Side-chain changes in a nanobody designed against a thioredoxin-like protein

The target was a bacterial thioredoxin-like fold domain-containing protein.

Target sequence: MQIKVIGTGCDKCDKLYGNTQEALTELGIEAQLEKVEDLLEIVKLGVMTSPSLMIDGKLVVSGQVVSKDKIKKLLRP

Starting nanobody sequence, numbered sequentially along the chain: QVQLQESGGGLVQAGGSLRLSCAVSGILSSISFLYWYRQAPGKQRELVAIIDSRGRSEYADSAKGRFTISRDNTKNTVYLQMDNLKPEDTAVYYCNAGRGHEHYWGQGTQVTVSS

Here is the predicted structure of the unmutated complex.
Amino acid sequence: MQIKVIGTGCDKCDKLYGNTQEALTELGIEAQLEKVEDLLEIVKLGVMTSPSLMIDGKLVVSGQVVSKDKIKKLLRP
Amino acid sequence: QVQLQESGGGLVQAGGSLRLSCAVSGILSSISFLYWYRQAPGKQRELVAIIDSRGRSEYADSAKGRFTISRDNTKNTVYLQMDNLKPEDTAVYYCNAGRGHEHYWGQGTQVTVSS
Repeated sequence: MQIKVIGTGCDKCDKLYGNTQEALTELGIEAQLEKVEDLLEIVKLGVMTSPSLMIDGKLVVSGQVVSKDKIKKLLRP
Repeated sequence: QVQLQESGGGLVQAGGSLRLSCAVSGILSSISFLYWYRQAPGKQRELVAIIDSRGRSEYADSAKGRFTISRDNTKNTVYLQMDNLKPEDTAVYYCNAGRGHEHYWGQGTQVTVSS
């Protein structure tokens, strides 16, 4: 499972990253979690808003911070 | 809803300069990323430059050292300064931005560089 937190590197980006990490830990899911802040990589991903959350190439959160509980629901398809 | 309007294109001799403008209807500071793309006839649309809401910028290899992207939040406008223009820079130039899940494109402005 590949998870990307994408954005400008702002405080909201850090909060979304932390909430995602906590959700993974609480569910016992092993995933490759990374921050994507490099502008050329963001262009390649086609992401237009910050912060954003991408799970296995699917943009599931756009332009907002969501709680760890919401992220846990997004991780349980 | 965001509307984007490009201007500043035209015909210029090789080695010359142009400054393109992208006027944004609404508040530019609320837009996370704004892109300049270009498309020459018969070619795929390609990235030229990107600027983010923090003022960080990056350029395609073809633009580095010659083009400068900048923003003026008080005028809700993003600029592309193009120096030392070459015939291969001939294209329609588009600005592109997003807000939420929505993607916005301008109508484009033609840049033609003669040898």

All structures and binding effects described here were predicted by computation, and none was measured experimentally.

Step 1. Changing binder glycine 100 to glutamate, in CDR3, was predicted to boost binding, and the variant became the parent for the next step. The Gly100 backbone had hydrogen-bonded to target Ser62, whereas Glu100 only grazed target Thr49 and Ser62. Binder Phe33 also lost its contact with target Gly7, and binder Tyr35 lost those with target Val47 and Met48. These losses did not explain the improvement.

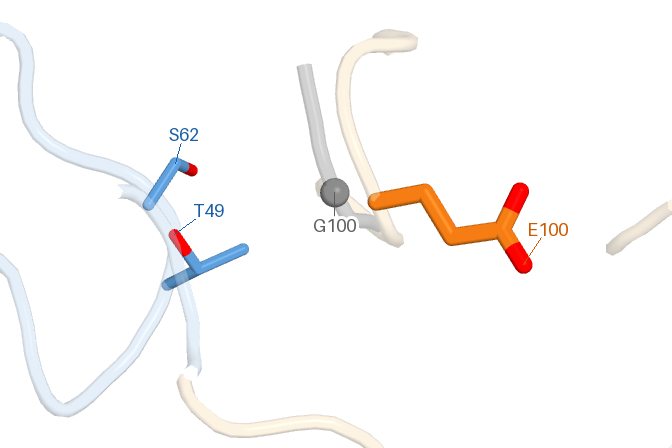
Binder glycine 100 to glutamate near target Thr49 and Ser62, with the old residue in gray, the new side chain in orange and target residues in blue. Dashes in these pictures mark polar contacts in a single prediction; some don't hold up in repeat predictions, and the text doesn't count them.

Step 2. Arginine 54 to asparagine and tyrosine 59 to tryptophan, both in the binder's CDR2, were together predicted to diminish binding and were not kept. Asn54 preserved the hydrogen bond to the backbone of target Thr8 but not arginine's packing against that residue. Trp59 lost tyrosine's faint contact with target Leu40. Either loss could have contributed, although binder Tyr35 recovered its contacts with target Val47 and Met48.

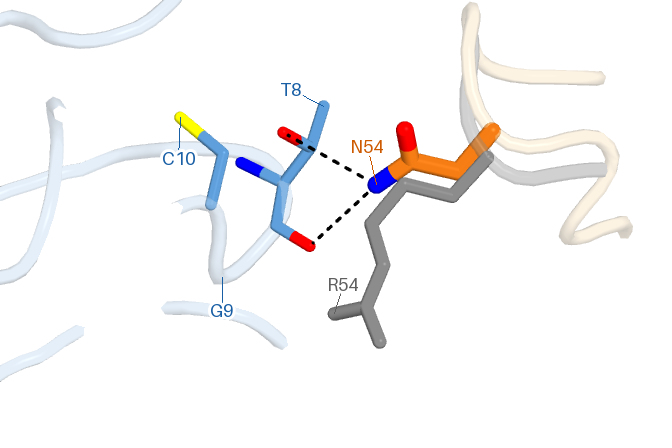
Binder arginine 54 to asparagine, with target Thr8, Gly9 and Cys10.

Step 3. A variant combining tyrosine 35 to serine in CDR1 with aspartate 52 to asparagine in CDR2 was expected to be a much weaker binder, so the parent stood. Binder Tyr35 had rested against target Val43, and binder Asp52 against target Thr8 and Leu39. The variant could not be placed reliably on the target. Removing an aromatic ring, a negative charge or both may have been responsible.

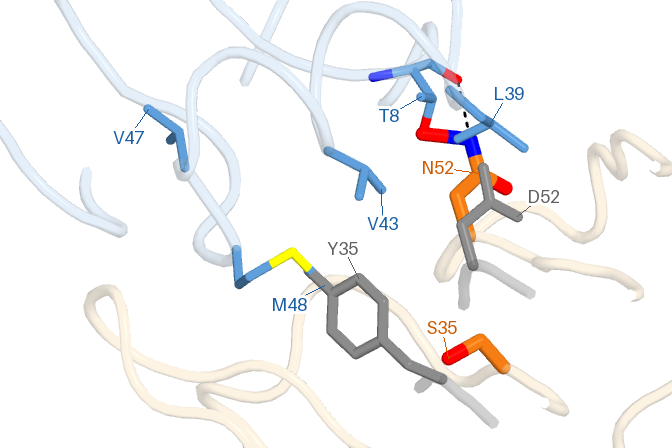
Binder tyrosine 35 to serine and aspartate 52 to asparagine, with target Thr8, Leu39, Val43, Val47 and Met48.

Step 4. In the binder's CDR3, histidine 101 to glutamine and glutamate 102 to arginine were jointly predicted to boost binding, and both were carried forward. His101 had no stable contact in the parent, whereas Gln101 hydrogen-bonded to the backbone of target Gly46 and lay against target Leu59. Arg102, like the glutamate before it, only brushed target Met48. A flexible amide suits exposed backbone, but its contribution could not be separated from that of the neighboring charge reversal.

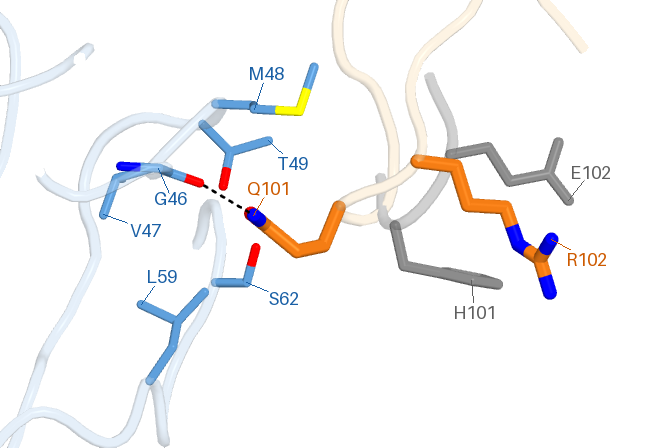
Binder histidine 101 to glutamine and glutamate 102 to arginine, with target Gly46, Met48, Leu59 and Ser62.

Step 5. Changing arginine 54 to tyrosine in CDR2 gave what was expected to be a weaker binder, which was set aside. In the parent, Arg54 had hydrogen-bonded to the backbone of target Thr8 and Gly9 and packed against Thr8. Tyr54 instead leaned on target Cys10, while binder Asp52 and Arg56 lost contact with target Leu39. Both replacements for Arg54 gave up the Thr8 packing, suggesting that this loop favored a long side chain able to pack and donate hydrogen bonds at once.

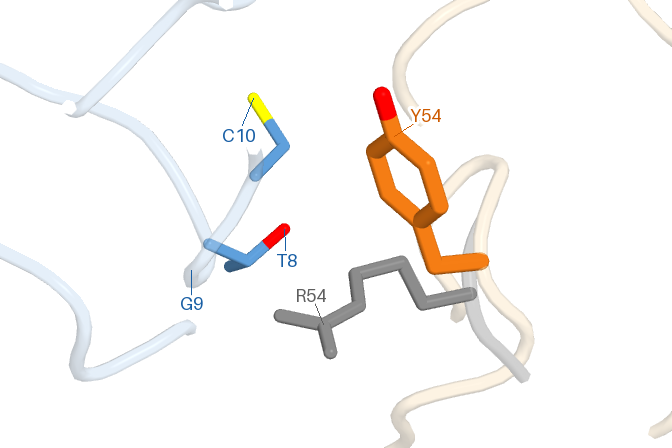
Binder arginine 54 to tyrosine, beside target Thr8, Gly9 and Cys10.

Step 6. Binder glutamate 58 to lysine, in CDR2, was predicted to leave binding about the same, and the parent was retained. Both side chains lay against target Leu39 and Leu40, and lysine added a salt bridge to target Asp38. The charge pairing brought no clear benefit here, perhaps because surface salt bridges often do little more than repay the cost of displacing water.

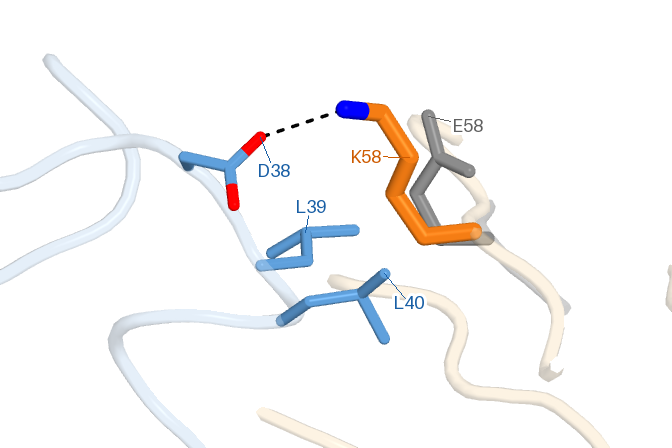
Binder glutamate 58 to lysine, with target Asp38, Leu39 and Leu40.

Step 7. Arginine 56 to lysine, also in the binder's CDR2, was predicted to diminish binding and was dropped. Lys56 kept the hydrogen bond to the backbone of target Glu37 and the contact with target Leu39, and also reached target Thr8. However, binder Phe33 and Asp52 stopped packing against Thr8, with Asp52 hydrogen-bonding to it instead, and binder Ser32 lost its packing against target Ser50. Conserving the charge was apparently not enough to preserve the surrounding fit.

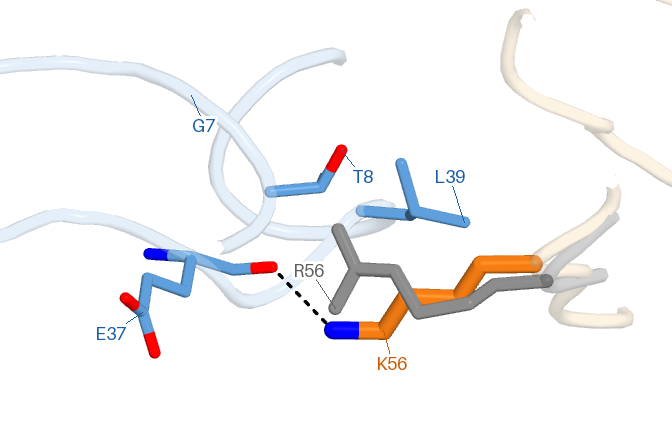
Binder arginine 56 to lysine, with target Gly7, Thr8, Glu37 and Leu39.

Step 8. With asparagine 96 changed to tryptophan in CDR3, the nanobody was expected to be a much weaker binder, and the change was discarded. Asn96 had made no lasting contact with the target. Trp96 reached target Met48, binder Phe33 regained target Gly7, and binder Tyr35 regained target Val47 and Met48. The added contacts did not account for the result, though the bulky ring may have strained the base of CDR3.

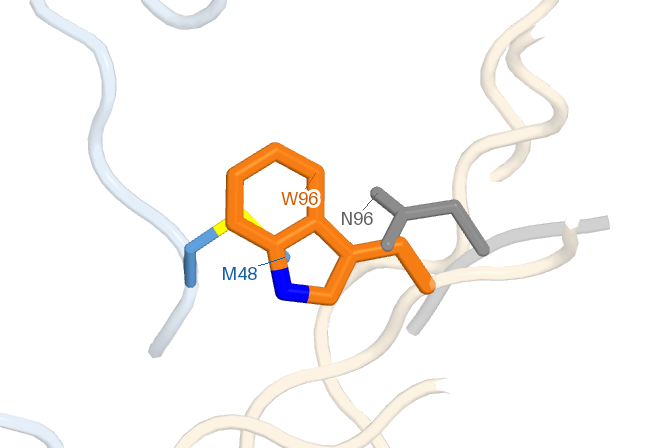
Binder asparagine 96 to tryptophan, beside target Met48.

Step 9. Binder phenylalanine 33 to tyrosine in CDR1, paired with isoleucine 50 to valine in CDR2, was predicted to diminish binding, and neither change was kept. Tyr33 retained most of phenylalanine's contacts but lost target Thr8, while Val50 kept target Leu39 and added target Val43. Binder Asp52 exchanged its packing against Thr8 and Leu39 for a hydrogen bond to Thr8, and binder Arg54 lost its bond to the Thr8 backbone. Binder Glu58 also came close to the like-charged target Asp38. Looser packing and repulsion were plausible causes, but neither change could be singled out.

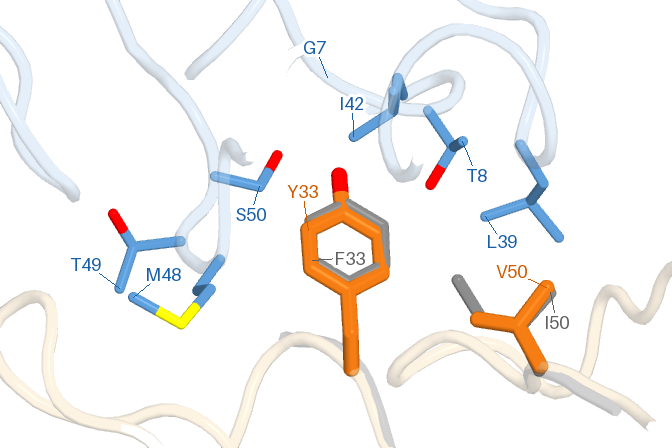
Binder phenylalanine 33 to tyrosine and isoleucine 50 to valine, with target Thr8, Leu39, Ile42, Met48, Thr49 and Ser50.

Step 10. Glutamate 58 to lysine in CDR2 and histidine 103 to proline in CDR3 gave what was expected to be a much stronger binder, which became the parent. Lys58 again formed a salt bridge with target Asp38 while maintaining contact with target Leu39 and Leu40. Pro103 sat against target Met48, as histidine had, and binder Tyr35 now joined it there. Because Lys58 alone had made little difference to the same parent in step 6, the gain appeared to require proline, either by itself or together with lysine. Its compact, rigid ring may have steadied CDR3 and improved the nonpolar fit around Met48.

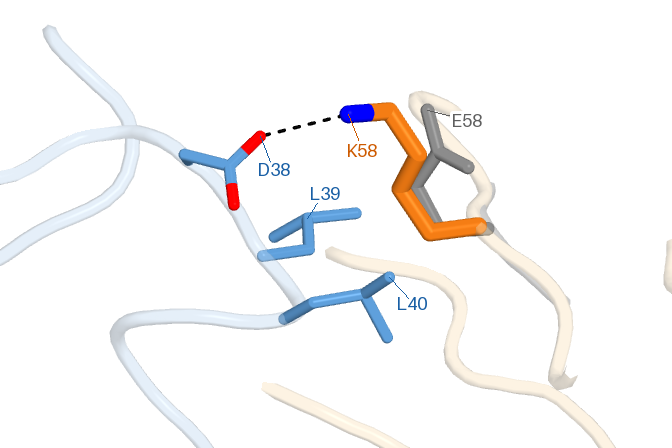
Binder glutamate 58 to lysine, alongside target Asp38, Leu39 and Leu40.

Step 11. Changing binder phenylalanine 33 to glutamine, in CDR1, was predicted to diminish binding sharply, and the parent was kept. Phe33 had nestled among target Thr8, Leu39, Ile42, Met48, Thr49 and Ser50. With glutamine, no dependable binding arrangement emerged. This isolated change suggested that the site relied on the nonpolar ring, for which a flexible polar amide was a poor substitute.

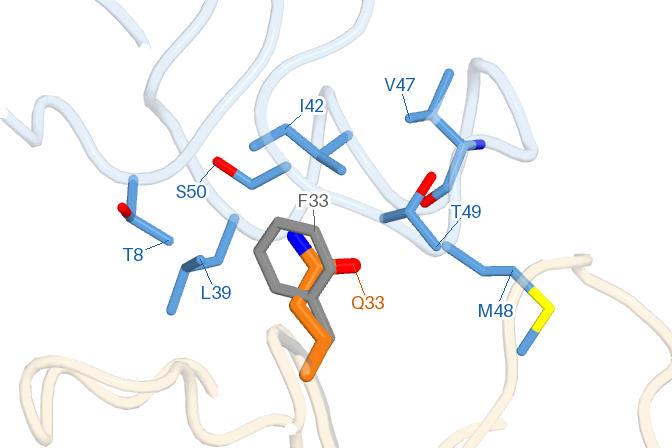
Binder phenylalanine 33 to glutamine, overlaid on the parent's pose, with target Thr8, Leu39, Ile42, Met48, Thr49 and Ser50.

Step 12. A nanobody carrying aspartate 52 to leucine in CDR2 and proline 103 to tryptophan in CDR3 was expected to be a far weaker binder and was not taken forward. Binder Asp52 had fitted against target Thr8 and Leu39, and binder Pro103 against target Met48. The variant's position was too uncertain to assign new contacts. Added bulk at either site, or the loss of aspartate's charge or proline's rigidity, could have contributed.

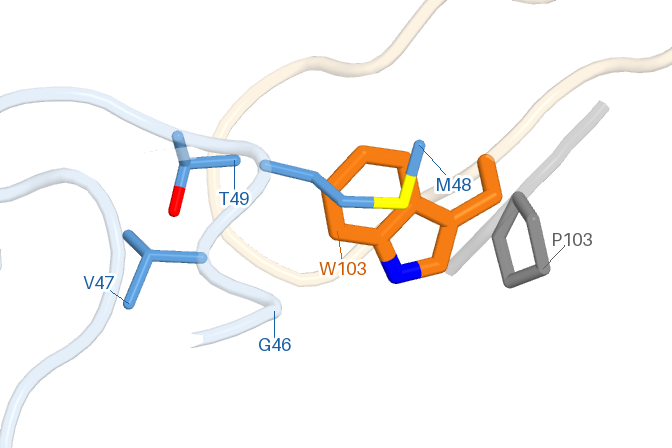
Binder proline 103 to tryptophan, overlaid on the parent's pose, with target Gly46, Val47, Met48 and Thr49.

Step 13. Binder tyrosine 35 to asparagine in CDR1 and serine 53 to glutamate in CDR2 were together predicted to diminish binding greatly, leaving the parent in place. Tyr35 had covered target Val43 and Met48, whereas Asn35 only skimmed Val43, which also lost its contact with binder Leu47. Glu53 packed against and hydrogen-bonded to target Thr8, which serine had scarcely reached, and binder Ile50 gained target Leu40 and Val43. As in step 3, the outcome was consistent with a need for a large ring at position 35, although neither step tested that position alone.

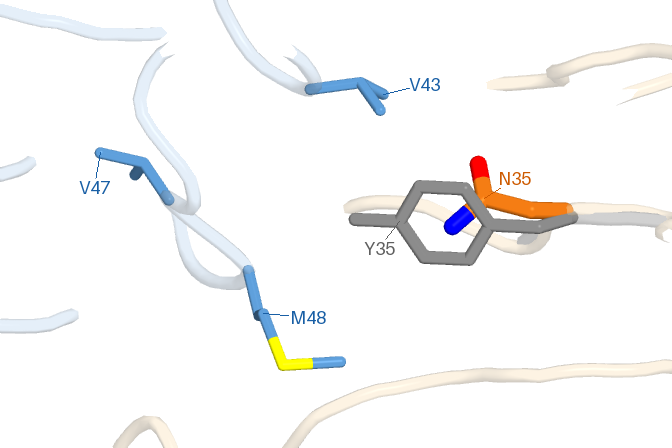
Binder tyrosine 35 to asparagine, with target Val43, Val47 and Met48.

Step 14. Aspartate 52 to tyrosine and arginine 56 to tyrosine, both in CDR2, produced a variant expected to be a much weaker binder, and it was discarded. Binder Asp52 had contacted target Thr8 and Leu39, while binder Arg56 had lain along Leu39 and hydrogen-bonded to the backbone of target Glu37. No reliable complex was obtained for the variant. The rings may have crowded this region, and both charges were also removed.

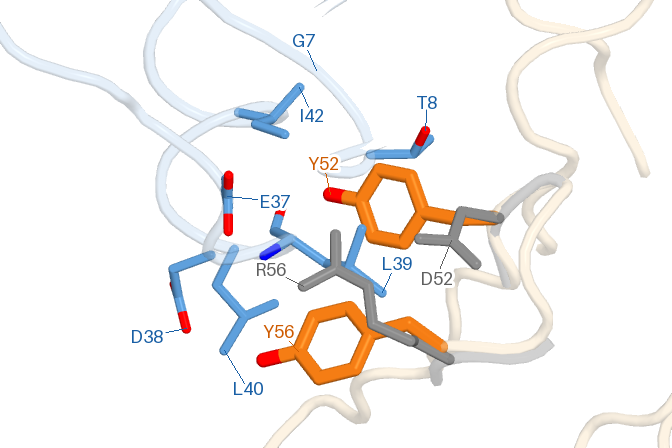
Binder aspartate 52 to tyrosine and arginine 56 to tyrosine, overlaid on the parent's pose, with target Thr8, Glu37, Asp38 and Leu39.

Step 15. Glutamine 101 to glycine, in the binder's CDR3, was predicted to diminish binding and was not adopted. Gln101 had hydrogen-bonded to the backbone of target Gly46 and Met48 and packed against target Met48 and Leu59. Glycine made only a glancing contact with target Ser62. Binder Phe33 and Ile50 gained contacts with target Gly7 and Val43, respectively, but these apparently did not compensate. The result supported a direct role for the glutamine introduced in step 4.

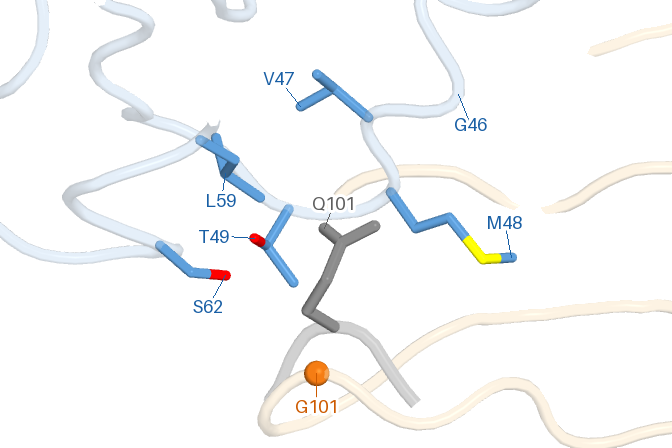
Binder glutamine 101 to glycine, with target Gly46, Met48, Leu59 and Ser62.

Step 16. Changing binder arginine 99 to phenylalanine, in CDR3, was predicted to have little effect on binding, so the parent remained. Arg99 had made only marginal contact with target Thr49, and Phe99 had no consistent partner, although binder Gln101 gained a hydrogen bond to Thr49. Position 99 seemed too peripheral for this exchange to matter much.

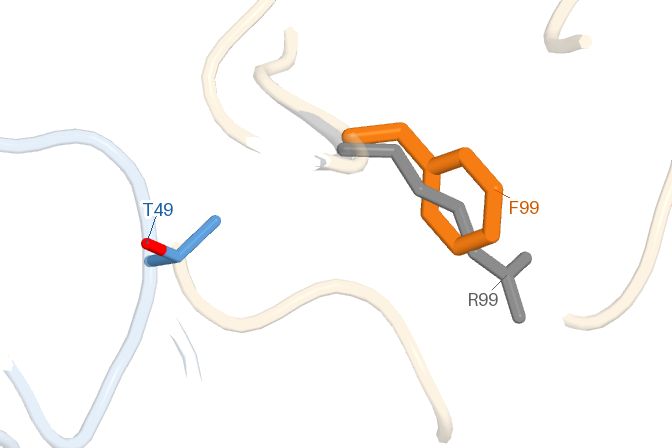
Binder arginine 99 to phenylalanine, near target Thr49.

The best design overall came from step 10 and was expected to be a much stronger binder than the starting nanobody. It carried glutamate 58 to lysine, glycine 100 to glutamate, histidine 101 to glutamine, glutamate 102 to arginine and histidine 103 to proline, and its interface was modelled with confidence.

Final nanobody sequence: QVQLQESGGGLVQAGGSLRLSCAVSGILSSISFLYWYRQAPGKQRELVAIIDSRGRSKYADSAKGRFTISRDNTKNTVYLQMDNLKPEDTAVYYCNAGREQRPYWGQGTQVTVSS

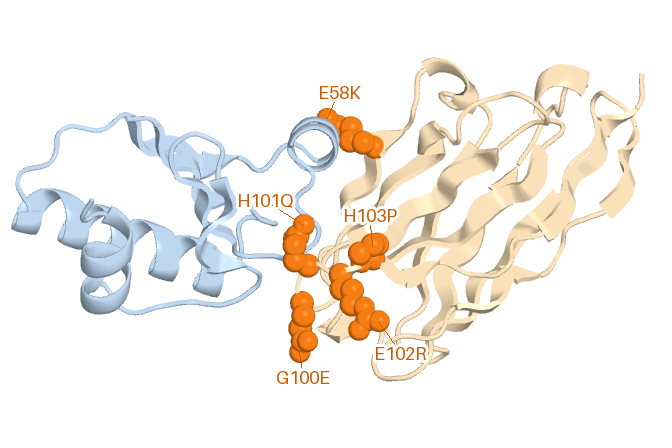
The whole final complex, with the target in pale blue, the binder in pale orange and side chains that differ from the start as orange spheres.

The predictions favored a binder that covered the target's nonpolar Leu39, Ile42, Val43 and Met48. Binder Phe33 was central, supported by aromatic Tyr35, aliphatic Leu47 and Ile50, and compact Pro103. Around this patch, they favored hydrogen bonds to the target's backbone: binder Ser32 to target Ser50, binder Arg54 to target Thr8, binder Arg56 to target Glu37, and binder Gln101 to target Gly46 and Met48. The preferred design also kept the small binder Asp52 beside target Thr8 and paired binder Lys58 with target Asp38, although lysine accompanied a predicted gain only alongside Pro103.

In the binder, the predictions disfavored a polar amide at position 33, replacement of the arginines at 54 and 56, tryptophan at 96 and removal of the side chain at 101. Small polar residues at 35 and replacements for Asp52 also fared poorly, though only paired changes tested them. Extra contacts alone did not ensure better predicted binding, which appeared to depend more on preserving the aromatic center and the close fit around target Thr8 and Leu39.